User: The site on oligoribonuclease poses a mixed chemical problem: a binder has to meet a cluster of acidic side chains, lysine and arginine, and exposed leucine, proline and tryptophan, all with one surface. How does this nanobody approach it?

Target: MPAEQNLIWVDLEMTGLVPEEHRVIEIATIVTDSALNELAQGPVLAIHQSDAELSKMDEWNVNTHTGSGLVDRVKSSGLDEGAAVSETLAFLKEWVSAGASPMCGNSICQDRRFMARHMPELEAYFHYRNLDVSTLKILANLWRPDLPRAPKTGTHQALEDIRESIVELRHYREHFIRVN

Starting nanobody: QVQLVESGGGLVQPGGSLRLSCAASGFEEEGLEIETMGWFRQAPGQGLEAVAAISVIGGNTYYADSVKGRFTISRDNSKNTLYLQMNSLRAEDTAVYYCAADATYRYDSKYSKDYWGQGTLVTVSS

This is the structural model for those sequences.
Amino acid sequence: MPAEQNLIWVDLEMTGLVPEEHRVIEIATIVTDSALNELAQGPVLAIHQSDAELSKMDEWNVNTHTGSGLVDRVKSSGLDEGAAVSETLAFLKEWVSAGASPMCGNSICQDRRFMARHMPELEAYFHYRNLDVSTLKILANLWRPDLPRAPKTGTHQALEDIRESIVELRHYREHFIRVN
Amino acid sequence: QVQLVESGGGLVQPGGSLRLSCAASGFEEEGLEIETMGWFRQAPGQGLEAVAAISVIGGNTYYADSVKGRFTISRDNSKNTLYLQMNSLRAEDTAVYYCAADATYRYDSKYSKDYWGQGTLVTVSS
């Protein structure tokens, strides 16, 4: 059910760090309520890219995405960027009204730069603001370097990465941010 | 192979001093940037306590109330080494002291991890 307070959490995997040179190879989404309870899991979509585009990956990206199995999924995927946008939007429209949610995640400005260039219809579905958990990480590093970090499993799986971002924000809510 | 190795622990009398060191290695080779470092301690039968911490950017420091004025944290960037100067030691400072670092992959800031040393024992007794 769409609600004004629901939040869209996003993780993209890319072939590199430069939106003009690199491509999105995976998108996943989760919708939470404003209290950060998970309401729905979106589709996890590997996006087909040519061997030429995949060859632009540096050694770290090749090792990471081959090791996770993502490269194989990308090569065998029948989805282009447009199809991935359509499937993602179909899911999001069931849970969040157009323009109602900021884009939520870790270092989400980077994901948003890629999305704006390669998936502009999807990017436009979000409010223009970001909810970037990395901002709180930066502040915690500066003001509370003693604060233990939220536990992480490091699985490199898109949905698990999103869930870890949500857990990280809950950790800051409980231990770093004064609520009241 | 990322490592944090503590040294400088030992037995000391109350009122004495010790200097702990923590050598960090392997981070740059693995593409990791350290964001914070700190010292934590665990006394017998107690939970883990943050003692002192330092942010890499900005150099901001934290000290537990129990050690303020007695302990000084510092970092040598050129050798990637963290120090804890412990003065005016008390029996209640007896604990295993752990060095910890939070680090992030330079090429993908979504990936960060906490790293811990194996600990060094500090015993304060007469």
């Amino acid at each position: 059910m769409p609600a004004e307070q629901n939040l869209i959490w996003v993780d993209l995997e890319m072939t590199g760090l430069v939106p003009e040179e690199h491509r999105v190879i995976e998108i996943a989404t989760i919708v939470t309520d404003s209290a950060l309870n998970e309401l729905a899991q979106g589709p996890v979509l590997a996006i087909h890219q040519s061997d030429a585009e995949l060859s632009k990956m540096d050694e770290w990206n090749v090792n990471t995405h081959t090791g996770s199995g993502l490269v194989d999924r990308v090569k065998s995927s029948g989805l282009d960027e447009g199809a991935a946008v359509s499937e993602t939007l179909a899911f999001l429209k069931e849970w969040v009204s157009a323009g109602a949610s900021p884009m939520c995640g870790n270092s989400i400005c980077q994901d948003r730069r890629f999305m704006a260039r390669h998936m502009p219809e999807l990017e436009a579905y979000f409010h223009y603001r970001n909810l970037d958990v990395s901002t709180l990480k930066i502040l915690a590093n500066l003001w509370r370097p003693d604060l233990p970090r939220a536990p992480k499993t490091g699985t490199h799986q898109a949905l698990e990465d999103i869930r870890e971002s949500i857990v990280e924000l809950r950790h800051y809510r409980e231990h770093f941010i004064r609520v009241n | 192979q990322v490592q944090l190795v503590e040294s400088g622990g030992g037995l000391v009398q109350p009122g004495g001093s010790l200097r702990l060191s923590c050598a960090a290695s392997g981070f740059e080779e693995e593409g990791l940037e350290i964001e914070t470092m700190g010292w934590f301690r665990q006394a017998p039968g107690q939970g883990l306590e943050a003692v002192a911490a330092i942010s890499v950017i900005g150099g901001n420091t934290y000290y537990a109330d129990s050690v303020k004025g007695r302990f000084t944290i510092s970092r040598d960037n050129s050798k990637n080494t963290l120090y804890l100067q412990m003065n005016s030691l008390r029996a209640e400072d007896t604990a295993v002291y752990y060095c910890a670092a939070d680090a992030t992959y330079r090429y993908d800031s979504k990936y960060s991890k906490d790293y811990w040393g194996q600990g060094t024992l500090v015993t304060v007794s007469s």

Reply: Every structure and binding effect discussed here is computed rather than measured. Numbering runs sequentially along each chain, not by an antibody scheme, and mutations are always in the binder.

The binder's CDR1 and CDR2 loops rest on the target from Asn141 to Asp146. Its Glu35 and Asp102 form salt bridges with target Lys137, while its Lys110 and Tyr111, in CDR3, reach the acidic cluster. This is the first working design, meaning the best so far, from which each variant is made and against which it is judged.

User: What happens with tyrosine in place of Ala53 and valine in place of Asn60?

Reply: The variant is predicted to bind worse. Ala53 sits against target Pro145, and Asn60 hydrogen-bonds to the backbone of target Leu142. No reliable pose emerges, but tyrosine may crowd the proline, and valine's side chain cannot make that bond.

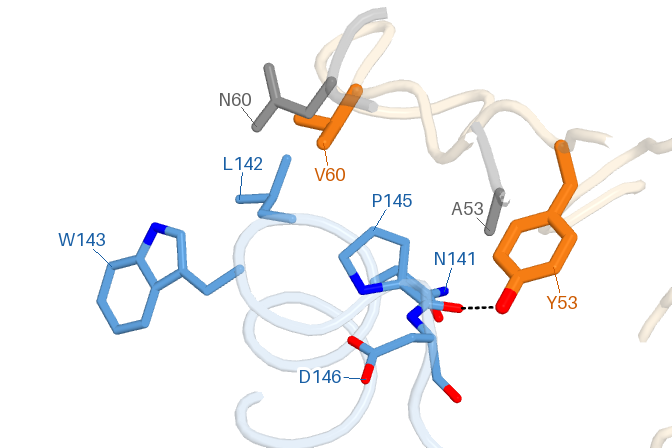
Tyrosine in place of Ala53 and valine in place of Asn60 near target Leu142 and Pro145, with old side chains gray, new ones orange and target residues blue. These views use one predicted model apiece and draw its polar contacts as dashes; the discussion ignores those that don't recur across predictions.

User: And glutamate in place of Asp102, with threonine in place of Tyr111?

Reply: The calculation disfavors this CDR3 pair. Asp102 forms salt bridges with target Lys137 and Arg149, and Tyr111 hydrogen-bonds to target Glu13 and Asp161. The new contacts are uncertain. Charge and hydroxyl both survive, so altered reach may be the trouble.

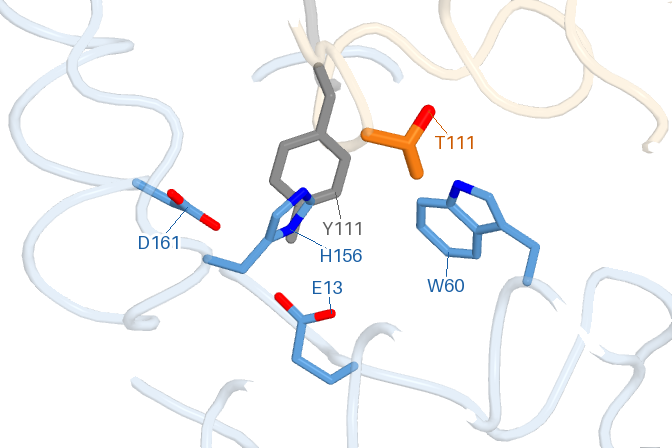
Threonine in place of Tyr111, near target Glu13, His156 and Asp161.

User: What about phenylalanine in place of Tyr111 and leucine in place of Asp114?

Reply: Predicted binding is reduced, and the complex cannot be modelled with confidence. Phenylalanine lacks the hydroxyl that suits the target's acids, and leucine removes a negative charge lying against target Arg149. Either loss could matter.

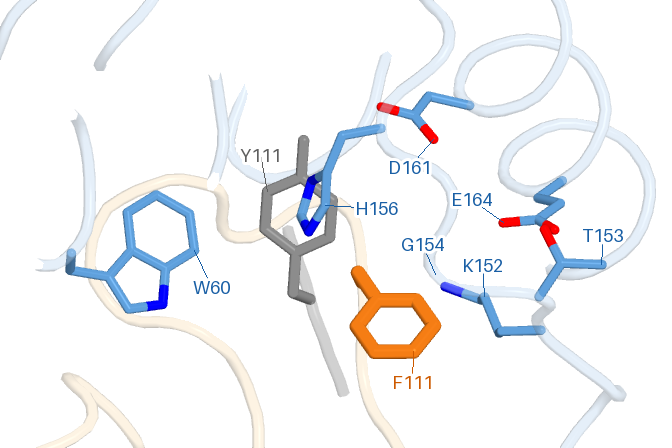
Phenylalanine in place of Tyr111, near target His156 and Asp161.

User: In CDR2, how does tyrosine in place of Ser55 fare with phenylalanine in place of Tyr62?

Reply: The variant ranks worse. Ser55 grazes target Asn141, Leu142 and Pro145, while Tyr62 leans on target Asp146. Without a dependable structure, crowding at 55 and the missing hydroxyl at 62 are only possible causes.

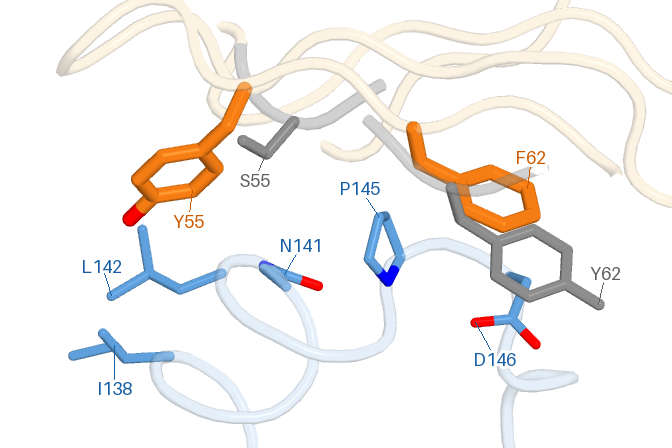
Tyrosine in place of Ser55 and phenylalanine in place of Tyr62, near target Leu142 and Asp146.

User: And arginine in place of Tyr62, with isoleucine in place of Tyr111?

Reply: This is predicted to be about neutral, so the working design stays. Arg62 gains a salt bridge with target Asp146 but lies near the like charge of target Arg144. Ile111 keeps tyrosine's contact with target His156 and loses its hydrogen bonds. Gains and losses may cancel.

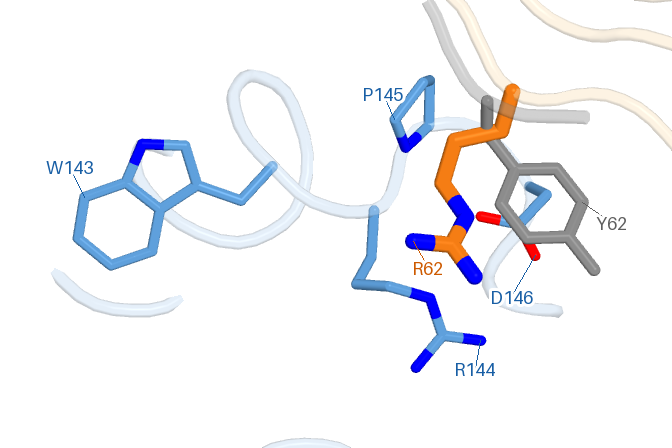
Arginine in place of Tyr62, near target Arg144 and Asp146.

User: What of tryptophan in place of Tyr111 and phenylalanine in place of Asp114?

Reply: The pair is predicted to be deleterious. Its placement is unresolved, though tryptophan may fit poorly where tyrosine meets target Glu13 and Asp161, and phenylalanine offers target Arg149 no opposite charge.

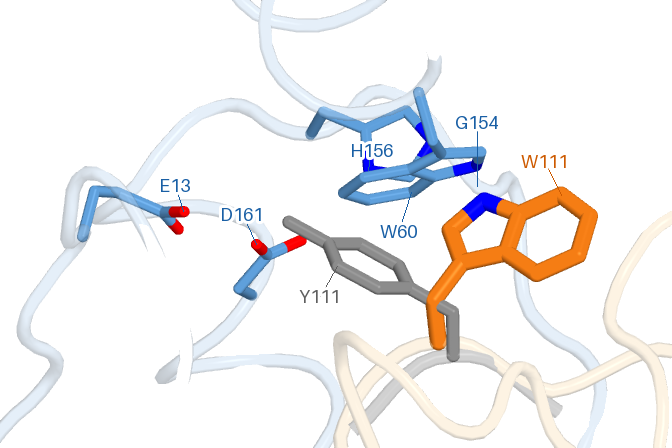
Tryptophan in place of Tyr111, near target Glu13, His156 and Asp161.

User: Suppose there is asparagine in place of both Ser55 and Tyr62?

Reply: That ranks worse, with no trustworthy pose. Asparagine is bulkier than serine beside target Leu142, and it may be too short to replace the ring lying on target Asp146.

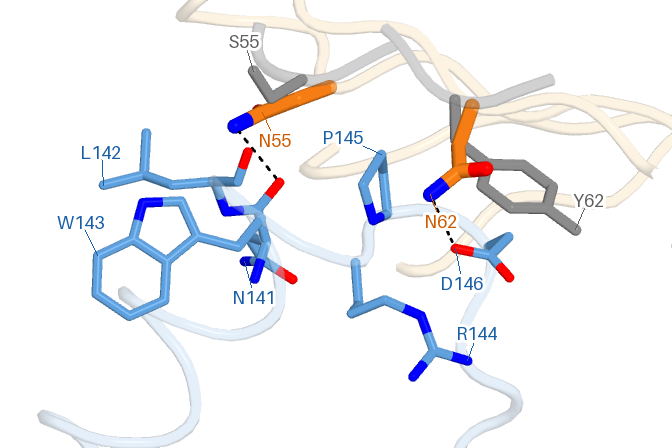
Asparagine in place of Ser55 and Tyr62, near target Leu142, Pro145 and Asp146.

User: How about leucine in place of both Gly58 and Asp102?

Reply: This is disfavored by the calculation. Gly58, in CDR2, has no lasting target contact, whereas Asp102 pairs with target Lys137 and Arg149. Leucine cannot form those salt bridges, and the model is too uncertain to show what it does instead.

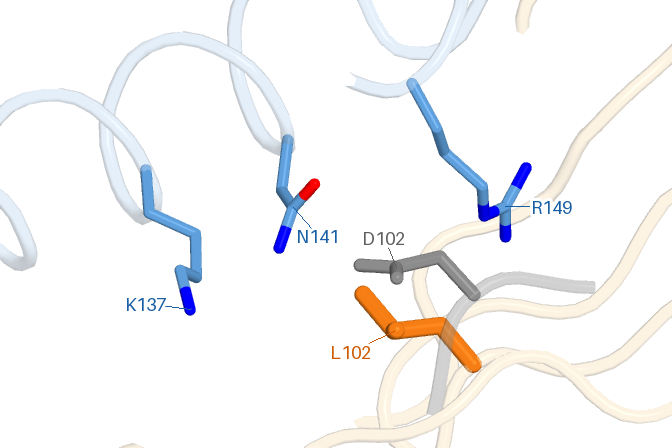
Leucine in place of Asp102, near target Lys137 and Arg149.

User: And phenylalanine in place of Ile57, with leucine in place of both Asp102 and Thr104?

Reply: Predicted binding is greatly reduced. Ile57 only brushes target Leu142, as Thr104 does target Lys137. No credible pose results, but losing the salt bridges of Asp102 while putting two leucines beside target charges is plausibly costly.

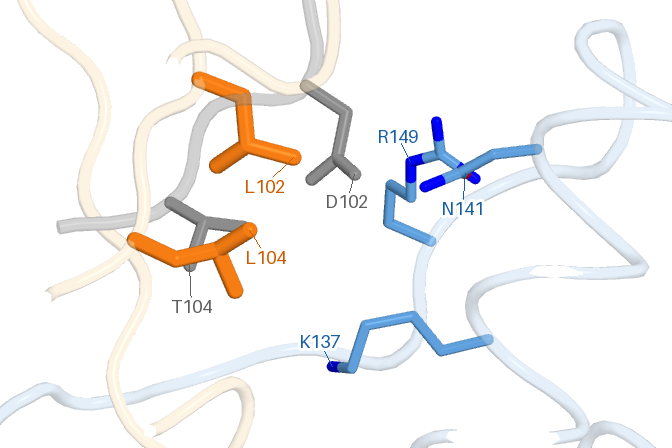
Leucine in place of Asp102 and Thr104, near target Lys137, Asn141 and Arg149.

User: What about tyrosine in place of Glu30, lysine in place of Asp102 and aspartate in place of Ser109?

Reply: The variant is predicted to bind better and becomes the working design. Asp109 keeps serine's hydrogen bond to target Ser107, adds one to target Ser134, and meets target Lys137 through a salt bridge and a backbone hydrogen bond. Lys102 trades aspartate's salt bridges for a hydrogen bond to the backbone of target Leu147. Tyr30, in CDR1, just reaches target Trp60, where glutamate has no steady contact.

Elsewhere, binder Asp114 gains a salt bridge with target Arg149, and binder Glu35 loses its own with target Lys137. Relocating a negative charge may help, but no mutation can take sole credit.

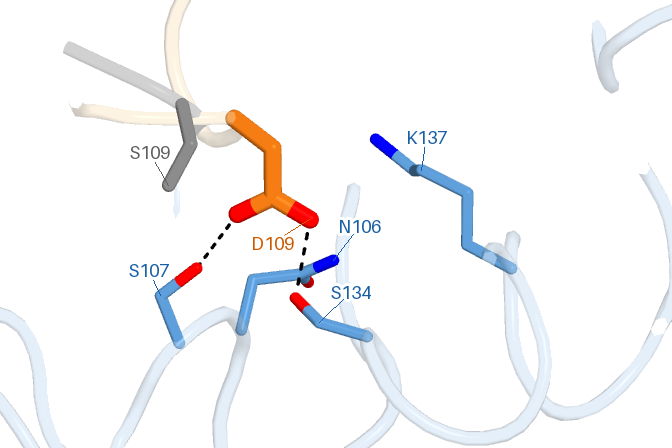
Aspartate in place of Ser109, near target Ser107, Ser134 and Lys137.

User: What follows from aspartate in place of Lys102 and isoleucine in place of Tyr105?

Reply: The variant ranks worse. Asp102 regains a salt bridge with target Arg149 but gives up the bond to the backbone of target Leu147. Ile105, in CDR3, still touches target Trp60, though a branched chain may suit that flat surface less than a ring does.

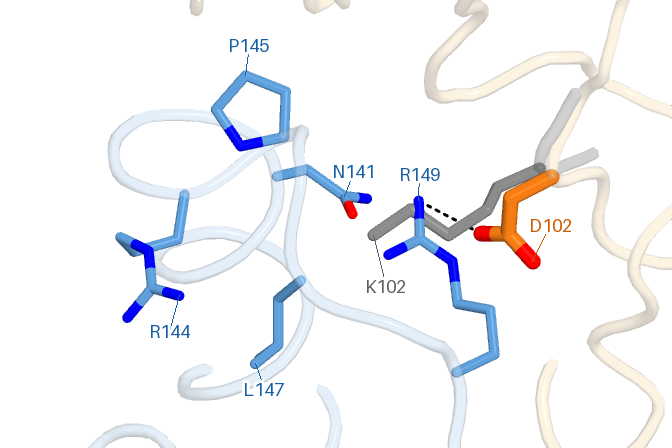
Aspartate in place of Lys102, near target Leu147 and Arg149.

User: And aspartate in place of Ser55, with lysine in place of Tyr105?

Reply: The calculation strongly disfavors them and settles on no firm pose. Both put charge beside largely nonpolar groups, target Leu142 and Pro145 for position 55 and target Trp60 for 105. Stripping water from those charges may cost more than it returns.

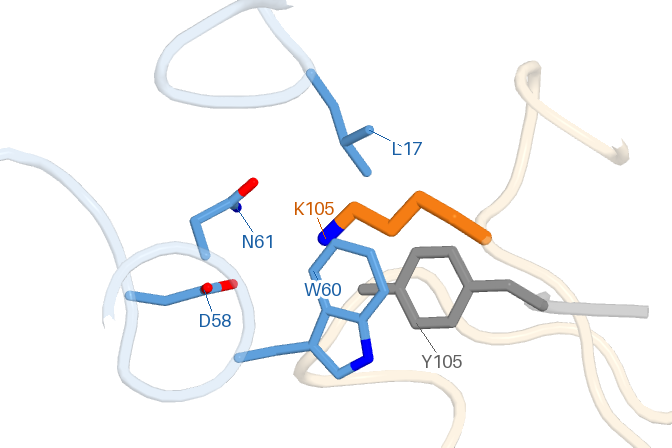
Lysine in place of Tyr105, near target Leu17 and Trp60.

User: How does aspartate in place of Ser112 fare with histidine in place of Asp114?

Reply: Predicted binding is improved, and both CDR3 mutations are carried forward. Ser112 hydrogen-bonds to target Lys137 and Arg149, whereas Asp112 forms salt bridges with both and with target Lys152. His114 gives up a salt bridge with target Arg149 and rests on target Pro148, and binder Lys102 comes off that arginine. Position 112 seems the better place for an acid in this basic patch.

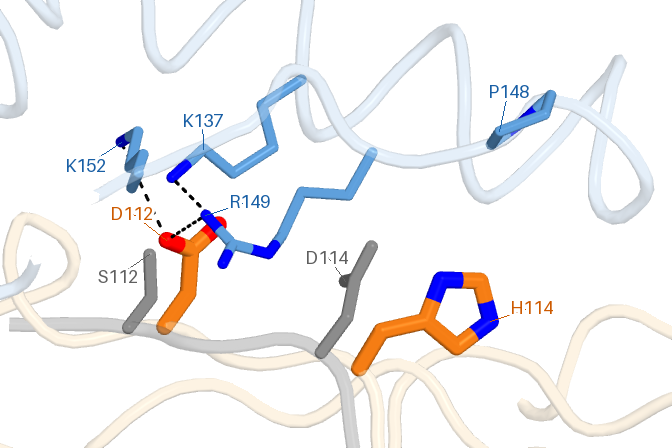
Aspartate in place of Ser112 and histidine in place of Asp114, near target Lys137, Pro148, Arg149 and Lys152.

User: What about leucine in place of Lys102 and glycine in place of Tyr105?

Reply: This variant is predicted to bind worse. Lys102 now hydrogen-bonds to the target's Asn141 and Leu147 backbone, while leucine merely lies against target Arg149. Glycine loses the contact with target Trp60 and may loosen the loop. Binder Tyr107 picks up contacts with target Trp60 and Asp58, apparently too little to compensate.

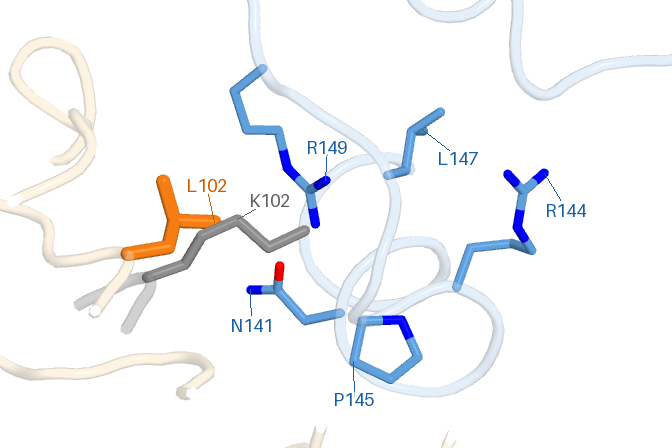
Leucine in place of Lys102, near target Asn141, Leu147 and Arg149.

User: And phenylalanine in place of Tyr105, with tyrosine in place of Lys113?

Reply: The pair is predicted to be beneficial and joins the working design. Phe105 lies on target Trp60 as tyrosine does, and position 113 only skims target Arg149 before and after. Binder Asp112 gains a backbone hydrogen bond to that arginine, but the mutated residues' own contacts do not explain the gain.

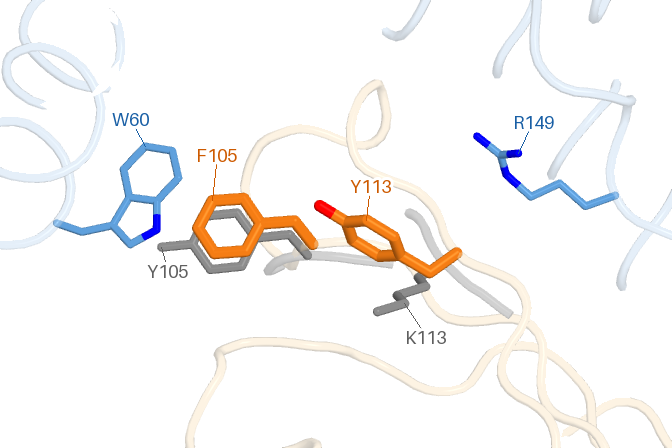
Phenylalanine in place of Tyr105 and tyrosine in place of Lys113, near target Trp60 and Arg149.

User: What does serine in place of both Asn60 and Tyr62 do?

Reply: It ranks far worse. Ser60 keeps the hydrogen bond to the backbone of target Leu142, but Ser62 hardly reaches target Asp146, where the ring rests. Binder Ile57 loses contact with target Leu142, binder Lys110 loses its salt bridge with target Glu13, and binder Lys102 moves near the like charge of target Arg149. Despite some new contacts, shrinking these CDR2 side chains may unsettle the wider interface.

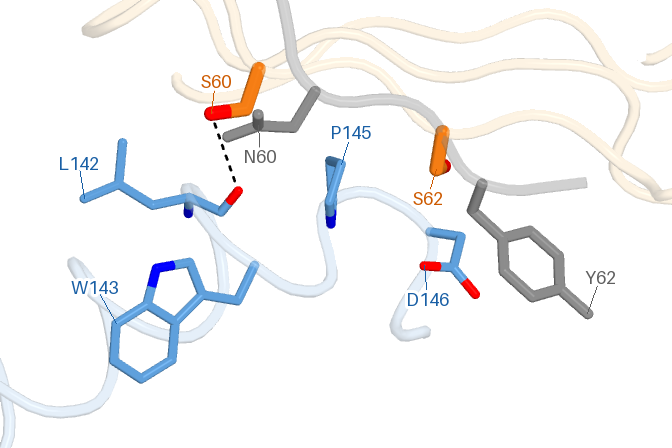
Serine in place of Asn60 and Tyr62, near target Leu142, Pro145 and Asp146.

User: How about phenylalanine in place of Lys102 and glutamate in place of His114?

Reply: Predicted binding is reduced. Phe102 touches target Arg149 but lacks lysine's hydrogen bonds. His114 lies on target Pro148 and Arg149, whereas Glu114 finds no steady partner. Binder Asp112 also loses its salt bridge and backbone bond to that arginine, which may add to the cost.

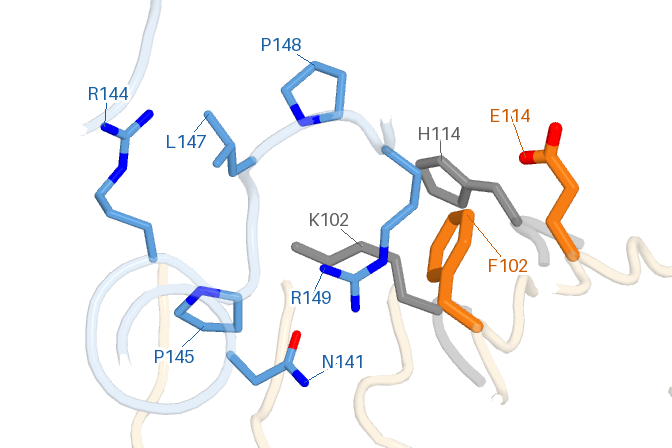
Phenylalanine in place of Lys102 and glutamate in place of His114, near target Asn141, Pro148 and Arg149.

User: And methionine in place of Phe105, with lysine in place of Tyr111?

Reply: This is predicted to be strongly deleterious. Tyr111 now touches the target only lightly, and Lys111 gains a salt bridge with target Asp161. However, Met105 nearly loses target Trp60, and salt bridges vanish between binder Lys110 and target Glu13 and between binder Asp112 and target Arg149. Those losses probably outweigh the gain.

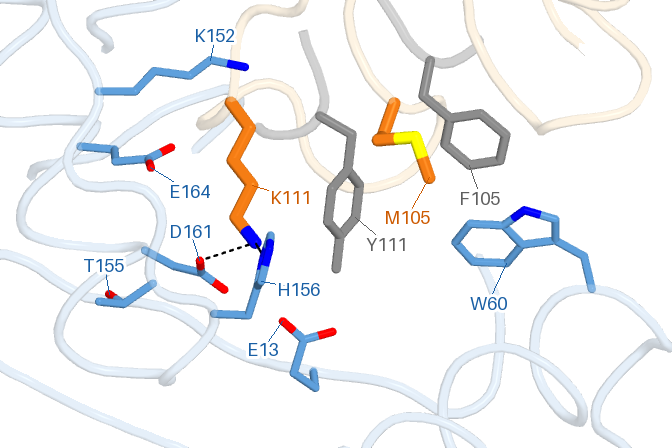
Lysine in place of Tyr111 and methionine in place of Phe105, near target Trp60 and Asp161.

User: Which design is best overall?

Reply: It is the one carrying Tyr30, Lys102, Phe105, Asp109, Asp112, Tyr113 and His114. It is predicted to bind far better than the start, and its interface is modelled with confidence.

Final nanobody: QVQLVESGGGLVQPGGSLRLSCAASGFEEYGLEIETMGWFRQAPGQGLEAVAAISVIGGNTYYADSVKGRFTISRDNSKNTLYLQMNSLRAEDTAVYYCAAKATFRYDDKYDYHYWGQGTLVTVSS

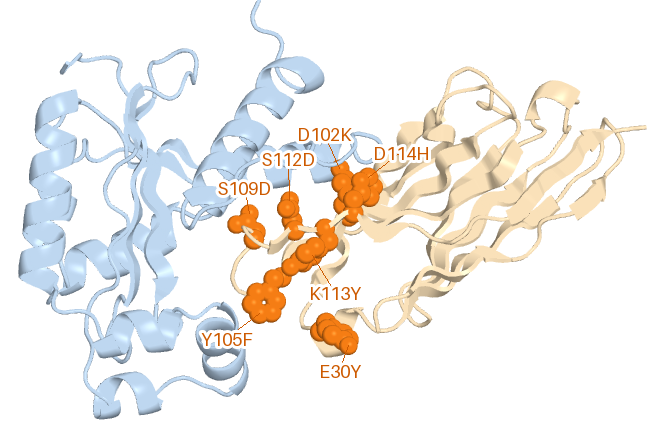
The final complex, with the target pale blue, the binder pale orange and side chains that differ from the start as orange spheres.

User: So what does this target want from a binder?

Reply: The predictions favor carefully placed charge in CDR3, although the mutations come in groups, so each position's preference is an inference. They favor an acid at 109 for target Ser107, Ser134 and Lys137, and another at 112 for target Lys137 and Arg149. Lysine at 102 donates hydrogen bonds to the target's Asn141 and Leu147 backbone. Binder Lys110, never varied, pairs with target Asp11 and Glu13.

Around these, the calculation favors rings: phenylalanine at 105 on target Trp60, histidine at 114 on target Pro148, and tyrosine at 62 on target Asp146, where arginine may also serve. It favors keeping binder Ala53 and Ser55 small, with Asn60 bonding to the backbone of target Leu142.

The predictions argue against hydrophobic residues at 102, nonaromatic ones at 105, short ones at 62, and added bulk at 53 or 55. They also warn against counting on a new salt bridge when it comes at the cost of existing packing and polar contacts.